This site asks a binder to satisfy two kinds of chemistry at once. On the bacterial DUF7716 domain-containing protein, acidic side chains that need water or polar partners lie among aromatic and aliphatic groups that favor burial.

Target sequence: MRKHQELSLEQIIEQVRVDKLVSDDFCIYGKEDGELRLNSLYWVSAYPDVVEDRDIYPTDVEEQDLQLVYYGEQLIDVLSVALEEKPEASHQDLVEALNYYQQHDSFIKFED

Starting nanobody (VHH): DVQLVESGGGLVQAGGSLRLSCAASGFTISDYSTYWGRQAPGKGREWVSFIGRRRGFKAYASSVKGRFTISRDNAKNTLYLQMNNLKPEDTALYYCAKRNDIIFTQETASWGQGTQVTVSS

Predicted complex (target, then binder):
């Protein structure tokens, strides 16, 4: 996924679904913490550096006063497990999977 | 050839502990997401625990969270499942599996024959 851009969560999900060679070497950042929403915008940038047990955000993230929302590896793992269970999952189903993982450290089970 | 060989199962009393091992060959275990699953008699397969690739993000089924711990030893190319406070409902054939790539593919999930865990009350 190309860094240094703003994408909606829907756009992020779609790029992961269609790009079989998608890199997981990115994070998404947002202005506020809380529940992920399909129509919200997120900044795509690099992983934080770790210096003396502290995360140091990329300069472009700090300049915008953004917070880490999801590690790319983690986001892709959650989406891929959800799509393995329900290949026809809607974008909203996938947002629910992402939020579920953040709350429970578990993968959502879709009904039926 | 990809192989996964589970071991460490057995008979244990409720409240006891077991540690399962999954020796992997034919691939580097840290390059792929891997997981433990289980199948109880007369029931479908259920996912138990997952560990991601490079950074090793973990996930657990709600029924085992707090009791089971997934880990791996990259030097031994081996996946582990530490099972504590075992309950009769944990009785199942336990297997490990390898996911082939980042985006879902069912064909490349490999599993071994499994190791039986039986928990008596």
């Amino acid at each position: 996924m190309r860094k240094h851009q703003e994408l909606s969560l829907e756009q992020i999900i779609e790029q992961v679904r269609v790009d079989k060679l998608v890199s997981d070497d990115f994070c998404i950042y947002g202005k506020e913490d809380g529940e992920l929403r399909l129509n919200s915008l997120y900044w795509v940038s690099a992983y934080p550096d770790v210096v003396e047990d502290r995360d140091i955000y990329p300069t472009d993230v700090e300049e915008q006063d953004l917070q880490l929302v999801y590690y790319g590896e983690q986001l892709i793992d959650v989406l891929s497990v959800a799509l393995e269970e329900k290949p026809e999952a809607s974008h909203q189903d996938l947002v629910e999977a992402l939020n579920y993982y953040q709350q429970h450290d578990s993968f959502i089970k879709f009904e039926d | 050839d990809v192989q996964l060989v589970e071991s460490g199962g057995g008979l244990v009393q409720a409240g006891g502990s077991l540690r399962l091992s999954c020796a992997a060959s034919g691939f580097t275990i840290s390059d792929y997401s891997t997981y433990w699953g289980r199948q109880a008699p007369g029931k479908g397969r259920e996912w138990v625990s997952f560990i991601g690739r490079r950074r090793g993000f973990k996930a657990y089924a709600s029924s085992v969270k707090g009791r089971f711990t997934i880990s791996r030893d990259n030097a031994k190319n081996t996946l582990y499942l530490q099972m504590n406070n075992l309950k009769p409902e944990d009785t199942a054939l336990y297997y490990c599996a390898k996911r082939n790539d980042i985006i879902f593919t069912q064909e490349t999930a490999s599993w071994g024959q499994g190791t039986q865990v039986t928990v008596s009350s």

All structures and interface effects here are computed, not measured. Numbering runs sequentially along each chain, without an antibody scheme. Changes are always in the binder, within its loops CDR1, CDR2 and CDR3. Each variant is compared with the parent sequence, the best design so far.

## Variant 1: R55I + I102R

Arg55 in CDR2 lies against target Tyr47 and Glu73, and Ile102 in CDR3 against target Ile76. Predicted binding is about the same, so the parent sequence stays. Ile55 meets target Tyr71 and Gln74, while Arg102 forms a salt bridge with target Asp24. The changes may be neutral or may cancel.

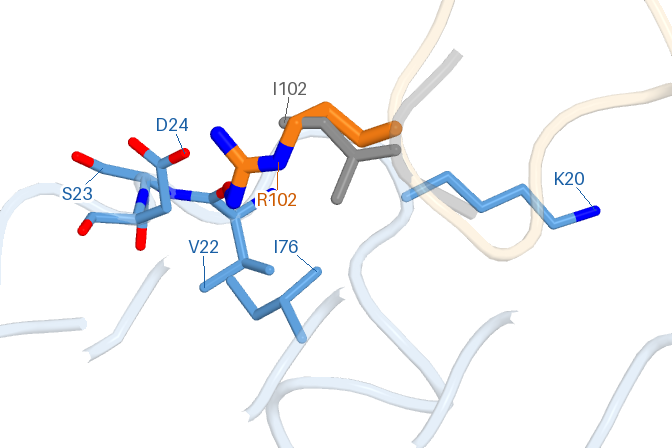
I102R near target Val22, Asp24 and Ile76, with the old side chain gray, the new one orange and target residues blue. Throughout, dashed lines are the polar contacts of just the one model drawn; the discussion ignores those that don't recur across predictions.

## Variant 2: F50L + I103V

Phe50 in CDR2 contacts target Asp77 and Phe107, and Ile103 in CDR3 touches target Lys20. The pair leaves predicted binding essentially unchanged and is not kept. Leu50 loses target Phe107, but both smaller side chains retain their other partners, which may suffice.

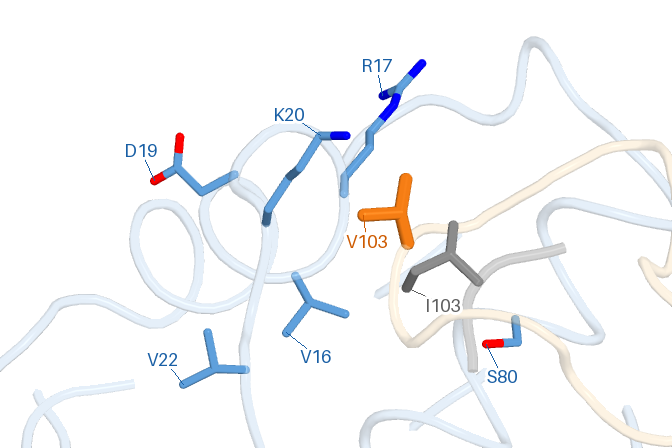
I103V near target Arg17, Lys20 and Val22.

## Variant 3: R99G + I102A

In CDR3, Arg99 hydrogen-bonds to target Ser80 and pairs with Glu84, while Ile102 touches target Ile76. The variant is predicted to weaken binding and is dropped. Its placement is uncertain, so lost contacts and a looser loop are only possible explanations.

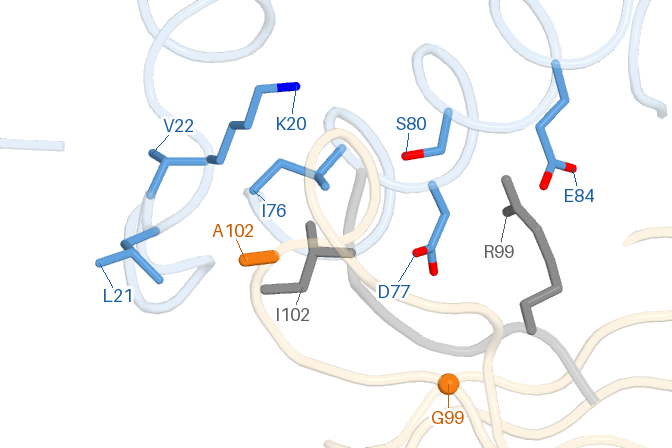
R99G + I102A near target Ile76, Ser80 and Glu84.

## Variant 4: R53K + R99S

Arg53 in CDR2 forms a salt bridge with target Asp24, and Arg99 engages target Ser80 and Glu84. Predicted binding holds level, and the parent sequence stands. Lys53 preserves the bridge, whereas Ser99 has no lasting contact, suggesting that Arg99 is dispensable.

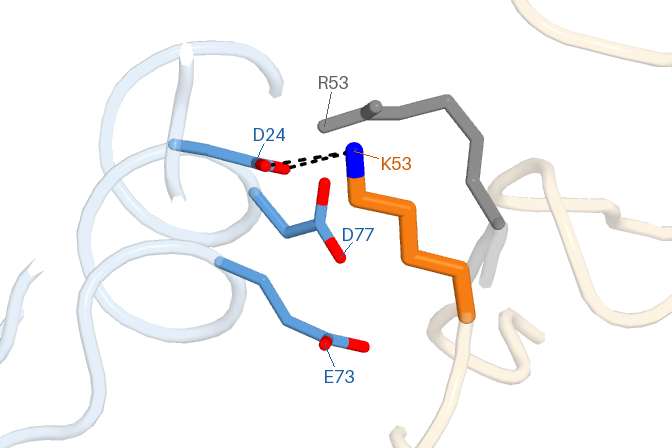
R53K near target Asp24, Glu73 and Asp77.

## Variant 5: F57H + Q106F

Phe57 in CDR2 rests on target Tyr71, Glu73 and Gln74, and Gln106 in CDR3 on target Glu84. Together the changes are predicted to strengthen binding, and both carry forward.

His57 touches target Gln74, and Phe106 stays against target Glu84. Binder Ser33, Tyr35 and Arg55 gain polar links to target Glu73, Asp77 and Asp55, respectively, while some other hydrogen bonds disappear. The benefit may come from this rearrangement, and neither change can be credited alone.

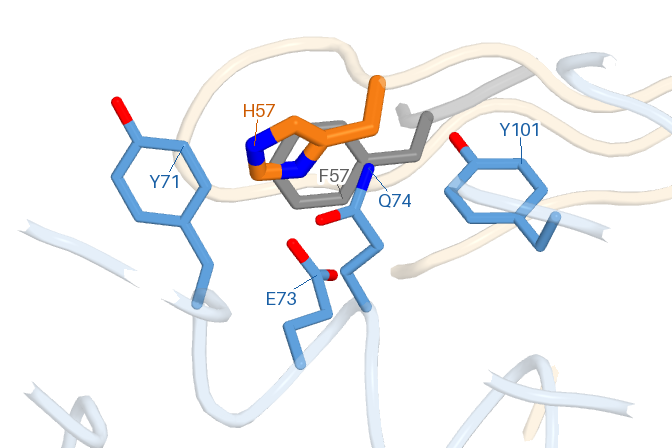
F57H near target Tyr71, Glu73 and Gln74.

## Variant 6: R55I + R99S

Arg55 now pairs with target Asp55 and hydrogen-bonds to Tyr71, while Arg99 pairs with target Asp77. Replacing both is predicted to strengthen binding greatly, giving a new parent sequence.

Ile55 nestles against target Tyr47, Tyr71 and Gln74 and restores a backbone hydrogen bond to Glu73. Ser99 has no steady partner, but binder Ile103 and Phe106 gain contact with target Ile76 and Val81. Nonpolar packing plausibly outweighs the lost salt bridges. Each change appeared earlier in a neutral pair, so context seems to matter.

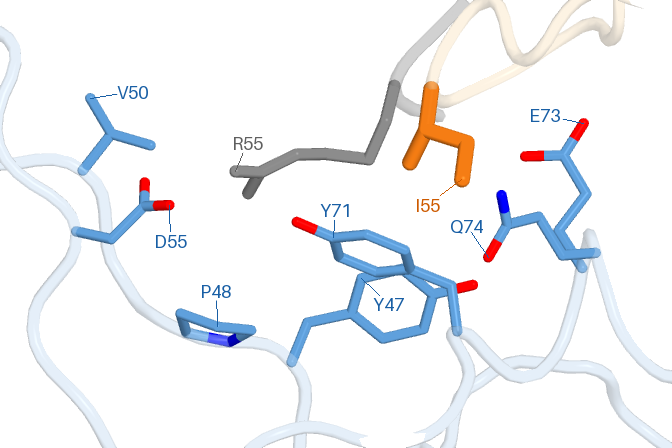
R55I near target Tyr47, Asp55, Tyr71 and Gln74.

## Variant 7: H57R + F104H

His57 now touches target Glu73 and Gln74 and hydrogen-bonds to Asp77. Phe104 in CDR3 contacts target Val81, and its backbone bonds to Ser80. This variant is predicted to weaken binding sharply and is discarded. Arg57 retains only target Gln74, and His104 merely grazes target Ser80 and Glu84. Lost hydrogen bonds and lost packing probably both contribute.

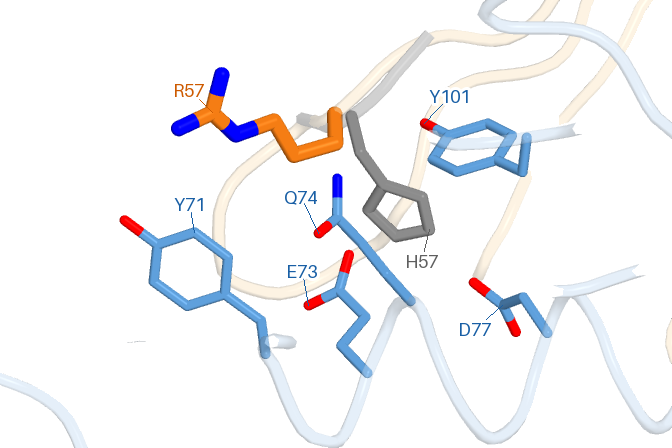
H57R near target Glu73, Gln74 and Asp77.

## Variant 8: R53K + I55N

Arg53 pairs with target Asp24, and Ile55 covers target Tyr47, Tyr71 and Gln74. Binding is predicted to weaken greatly, so neither change stays. Lys53 keeps the bridge, but Asn55 retains only its backbone bond to target Glu73. Since R53K was tolerated earlier, the polar asparagine is the likelier cause.

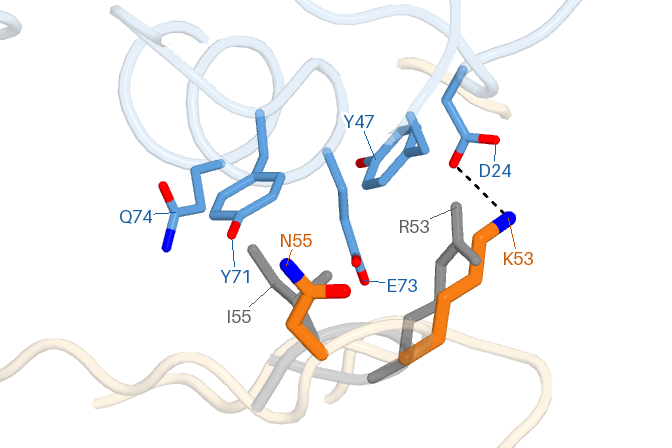
R53K + I55N near target Asp24, Tyr47 and Tyr71.

## Variant 9: F50L + H57Q

Phe50 lies against target Asp77 and Phe107, and His57 hydrogen-bonds to that same aspartate. The pair is predicted to weaken binding substantially and is set aside. Leu50 keeps both partners, whereas Gln57 holds only target Gln74. The earlier tolerance of F50L points toward the loss of histidine, without proving it.

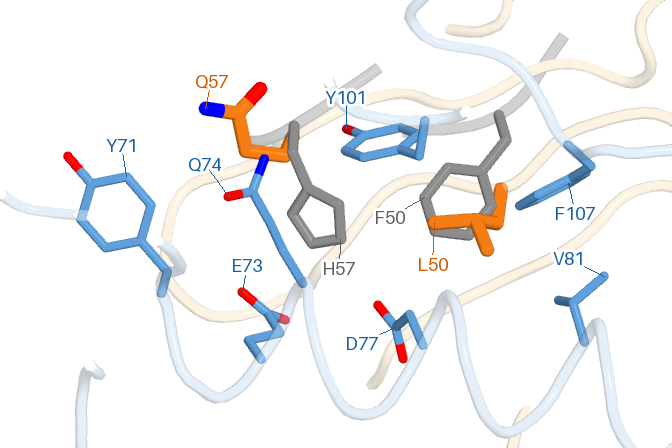
F50L + H57Q near target Gln74, Asp77 and Phe107.

## Variant 10: K58N + F106L

Lys58 in CDR2 bonds through its backbone to target Tyr101. Phe106 contacts target Val81 and Phe107, with a backbone bond to Glu84. Predicted binding weakens markedly, and the parent sequence remains. Asn58 preserves its bond, but Leu106 touches only target Glu84, suggesting that leucine cannot fill the ring's place.

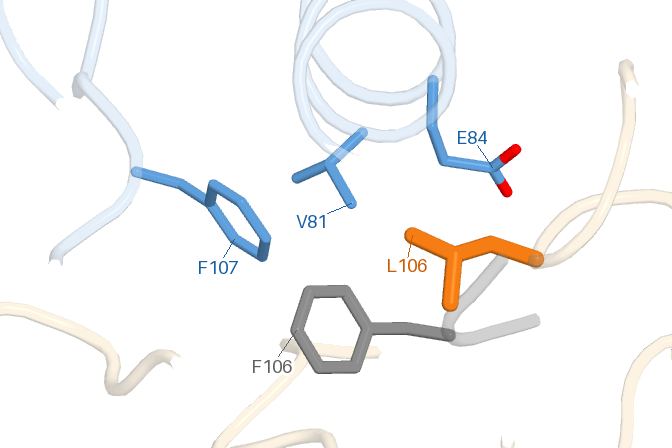
F106L near target Val81, Glu84 and Phe107.

## Variant 11: I55V + H57R

Ile55 sits against target Tyr47, Tyr71 and Gln74, while His57 bonds to target Asp77. These changes are predicted to weaken binding greatly and are dropped. Val55 keeps the tyrosines but loses target Gln74. Arg57 trades target Glu73 and Asp77 for Tyr101 and a salt bridge with Asp105, which apparently cannot offset the losses.

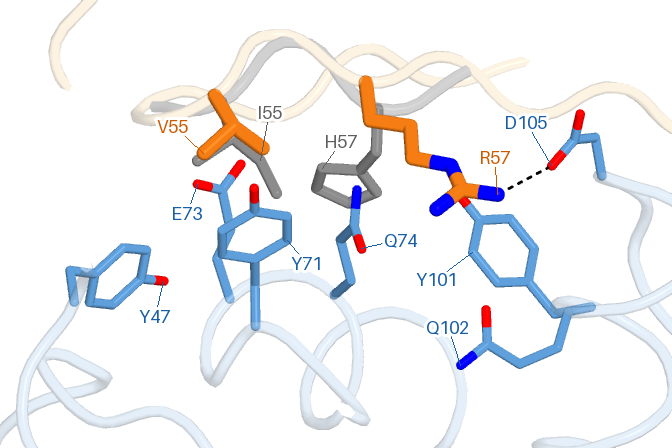
I55V + H57R near target Tyr47, Tyr71, Tyr101 and Asp105.

## Variant 12: A59R + E107H

Ala59 in CDR2 touches target Phe107. Binder Glu107 in CDR3 lies against target Glu84 despite their like charges, and makes a backbone bond to it. A large weakening is predicted, and the variant is rejected. No reliable arrangement emerges, though crowding by arginine might outweigh any relief of repulsion.

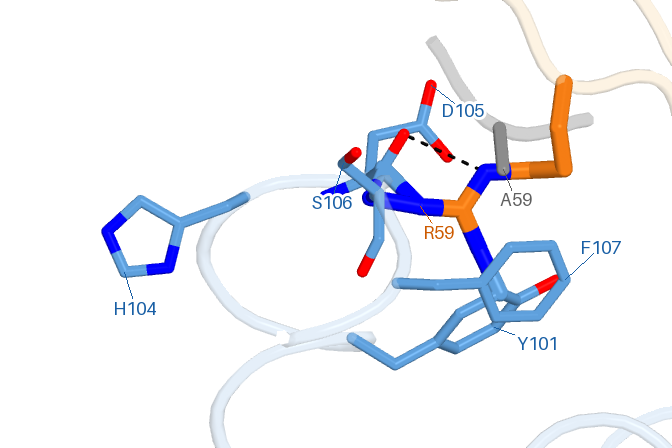
A59R near target Tyr101, Ser106 and Phe107.

## Variant 13: R54I + I55L

Arg54 in CDR2 pairs with target Asp25 and touches Tyr47, beside Ile55 on the target's tyrosine patch. The variant is predicted to weaken binding severely and is not kept. The modelled complex is too uncertain to show whether lost charge or altered shape is responsible.

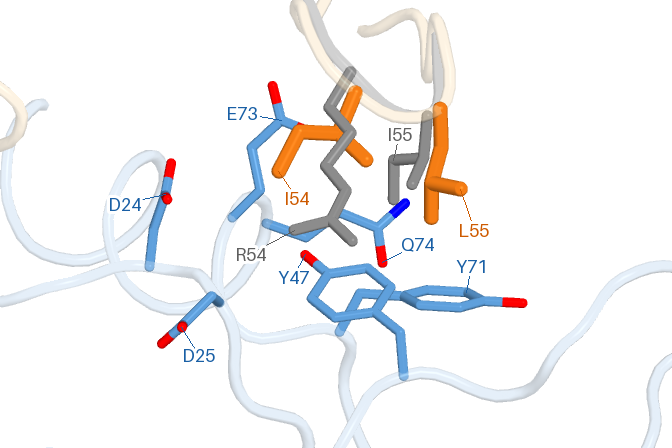
R54I + I55L near target Asp25, Tyr47 and Tyr71.

## Variant 14: I29F + T108N

Neither Ile29 in CDR1 nor Thr108 in CDR3 consistently touches the target. The pair is predicted to strengthen binding and joins the parent sequence. The new residues also lack steady contacts, although binder Thr105 now meets target Glu84. An indirect effect on loop shape is possible, but the contacts do not settle it.

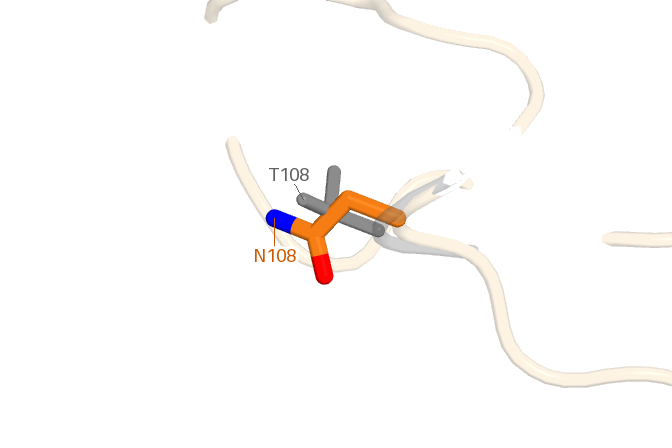
T108N, with no target residue close enough to draw.

## Variant 15: R53K + A59V

Arg53 pairs with target Asp24, and Ala59 rests on target Phe107. Predicted binding weakens steeply, so the parent sequence stays. Lys53 adds a bridge to target Glu73, and Val59 adds contact with target Tyr101 and Ser106. However, binder Lys58 and Glu107 lose their backbone bonds to target Tyr101 and Glu84. Valine's bulk may push the backbone out of position.

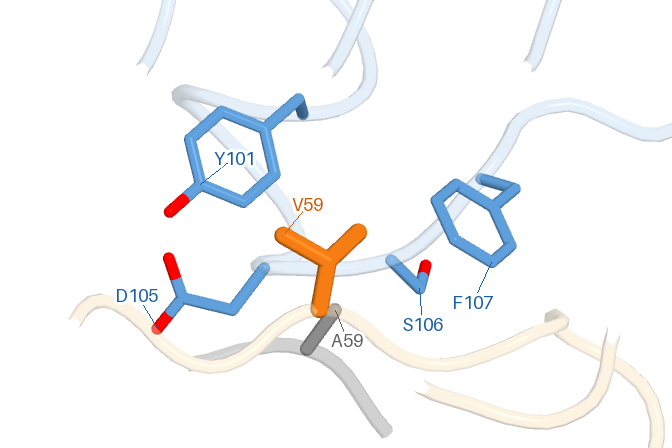
A59V near target Tyr101, Ser106 and Phe107.

## Variant 16: R54Y + K58F

Arg54 and Lys58 make backbone bonds to target Glu73 and Tyr101, respectively. The aromatic replacements are predicted to weaken binding greatly and are discarded. The binder cannot be placed reliably, though losing positive charge near an acidic surface is a plausible cost.

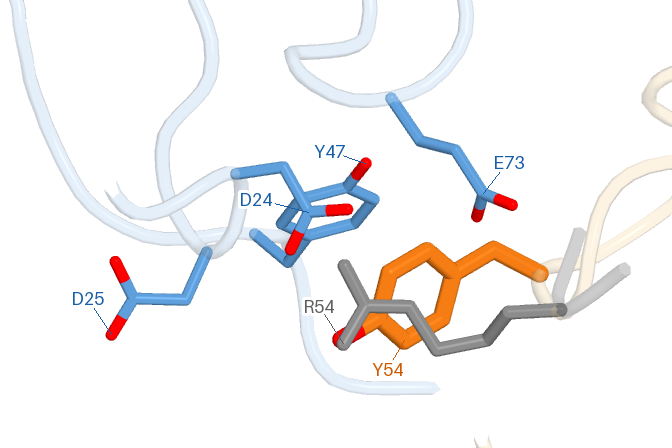
R54Y near target Asp24, Asp25, Tyr47 and Glu73.

## Variant 17: G52H + H57N

Gly52 in CDR2 just brushes target Glu73, while His57 contacts target Glu73, Gln74 and Asp77. Binding is predicted to weaken sharply, and neither change is kept. Without a dependable structure, crowding at position 52 and a lost hydrogen bond at 57 remain conjectures.

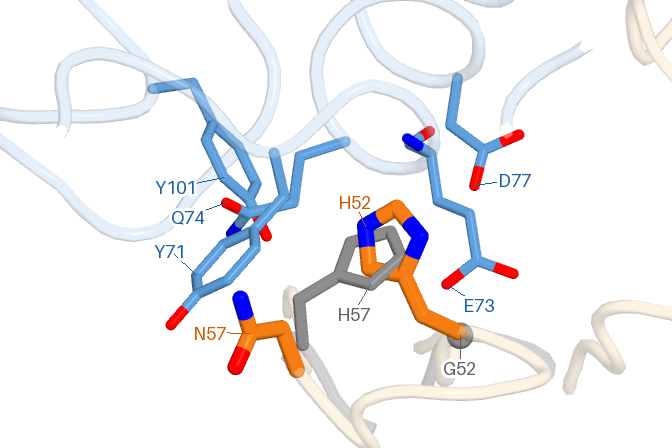
G52H + H57N near target Glu73, Gln74 and Asp77.

## What the predictions favor

The best design is variant 14, which carries I29F + R55I + F57H + R99S + Q106F + T108N. Its interface is modelled with confidence, and it is predicted to bind far more strongly than the start.

Final sequence: DVQLVESGGGLVQAGGSLRLSCAASGFTFSDYSTYWGRQAPGKGREWVSFIGRRIGHKAYASSVKGRFTISRDNAKNTLYLQMNNLKPEDTALYYCAKSNDIIFTFENASWGQGTQVTVSS

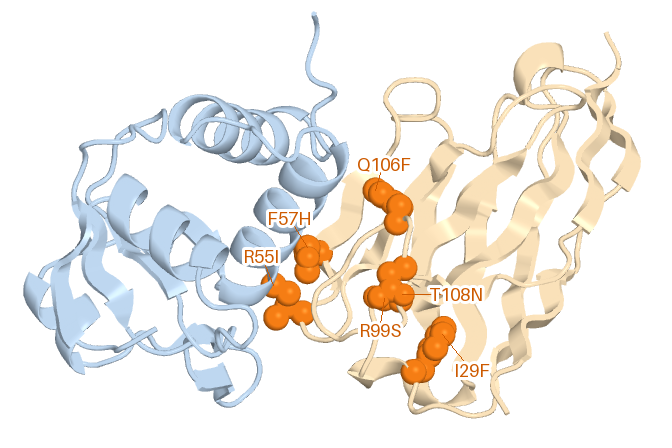
The final complex, with the target pale blue, the binder pale orange and side chains that differ from the start as orange spheres.

In CDR2, the predictions favor isoleucine at 55 against target Tyr47 and Tyr71, histidine at 57 bonding to target Asp77, and a positive side chain at 53 for target Asp24. Binder Trp47, Phe50 and Ala59 gather around target Phe107, while the backbones of binder residues 53 to 55, 58 and 60 supply hydrogen bonds.

In CDR3, they favor phenylalanines at 104 and 106 over target Val81 and an aliphatic residue at 103 against target Ile76. Serine suffices at 99, and binder Phe29 and Asn108 are favored as a pair, probably indirectly.

They argue against added bulk at binder positions 52 and 59, asparagine at 55, arginine or an amide at 57, and hydrophobic replacements for Arg54. Because the changes came in pairs, these preferences are inferences. Even on this acidic target, an extra salt bridge appears to be a poor trade for fitted packing and intact hydrogen bonds.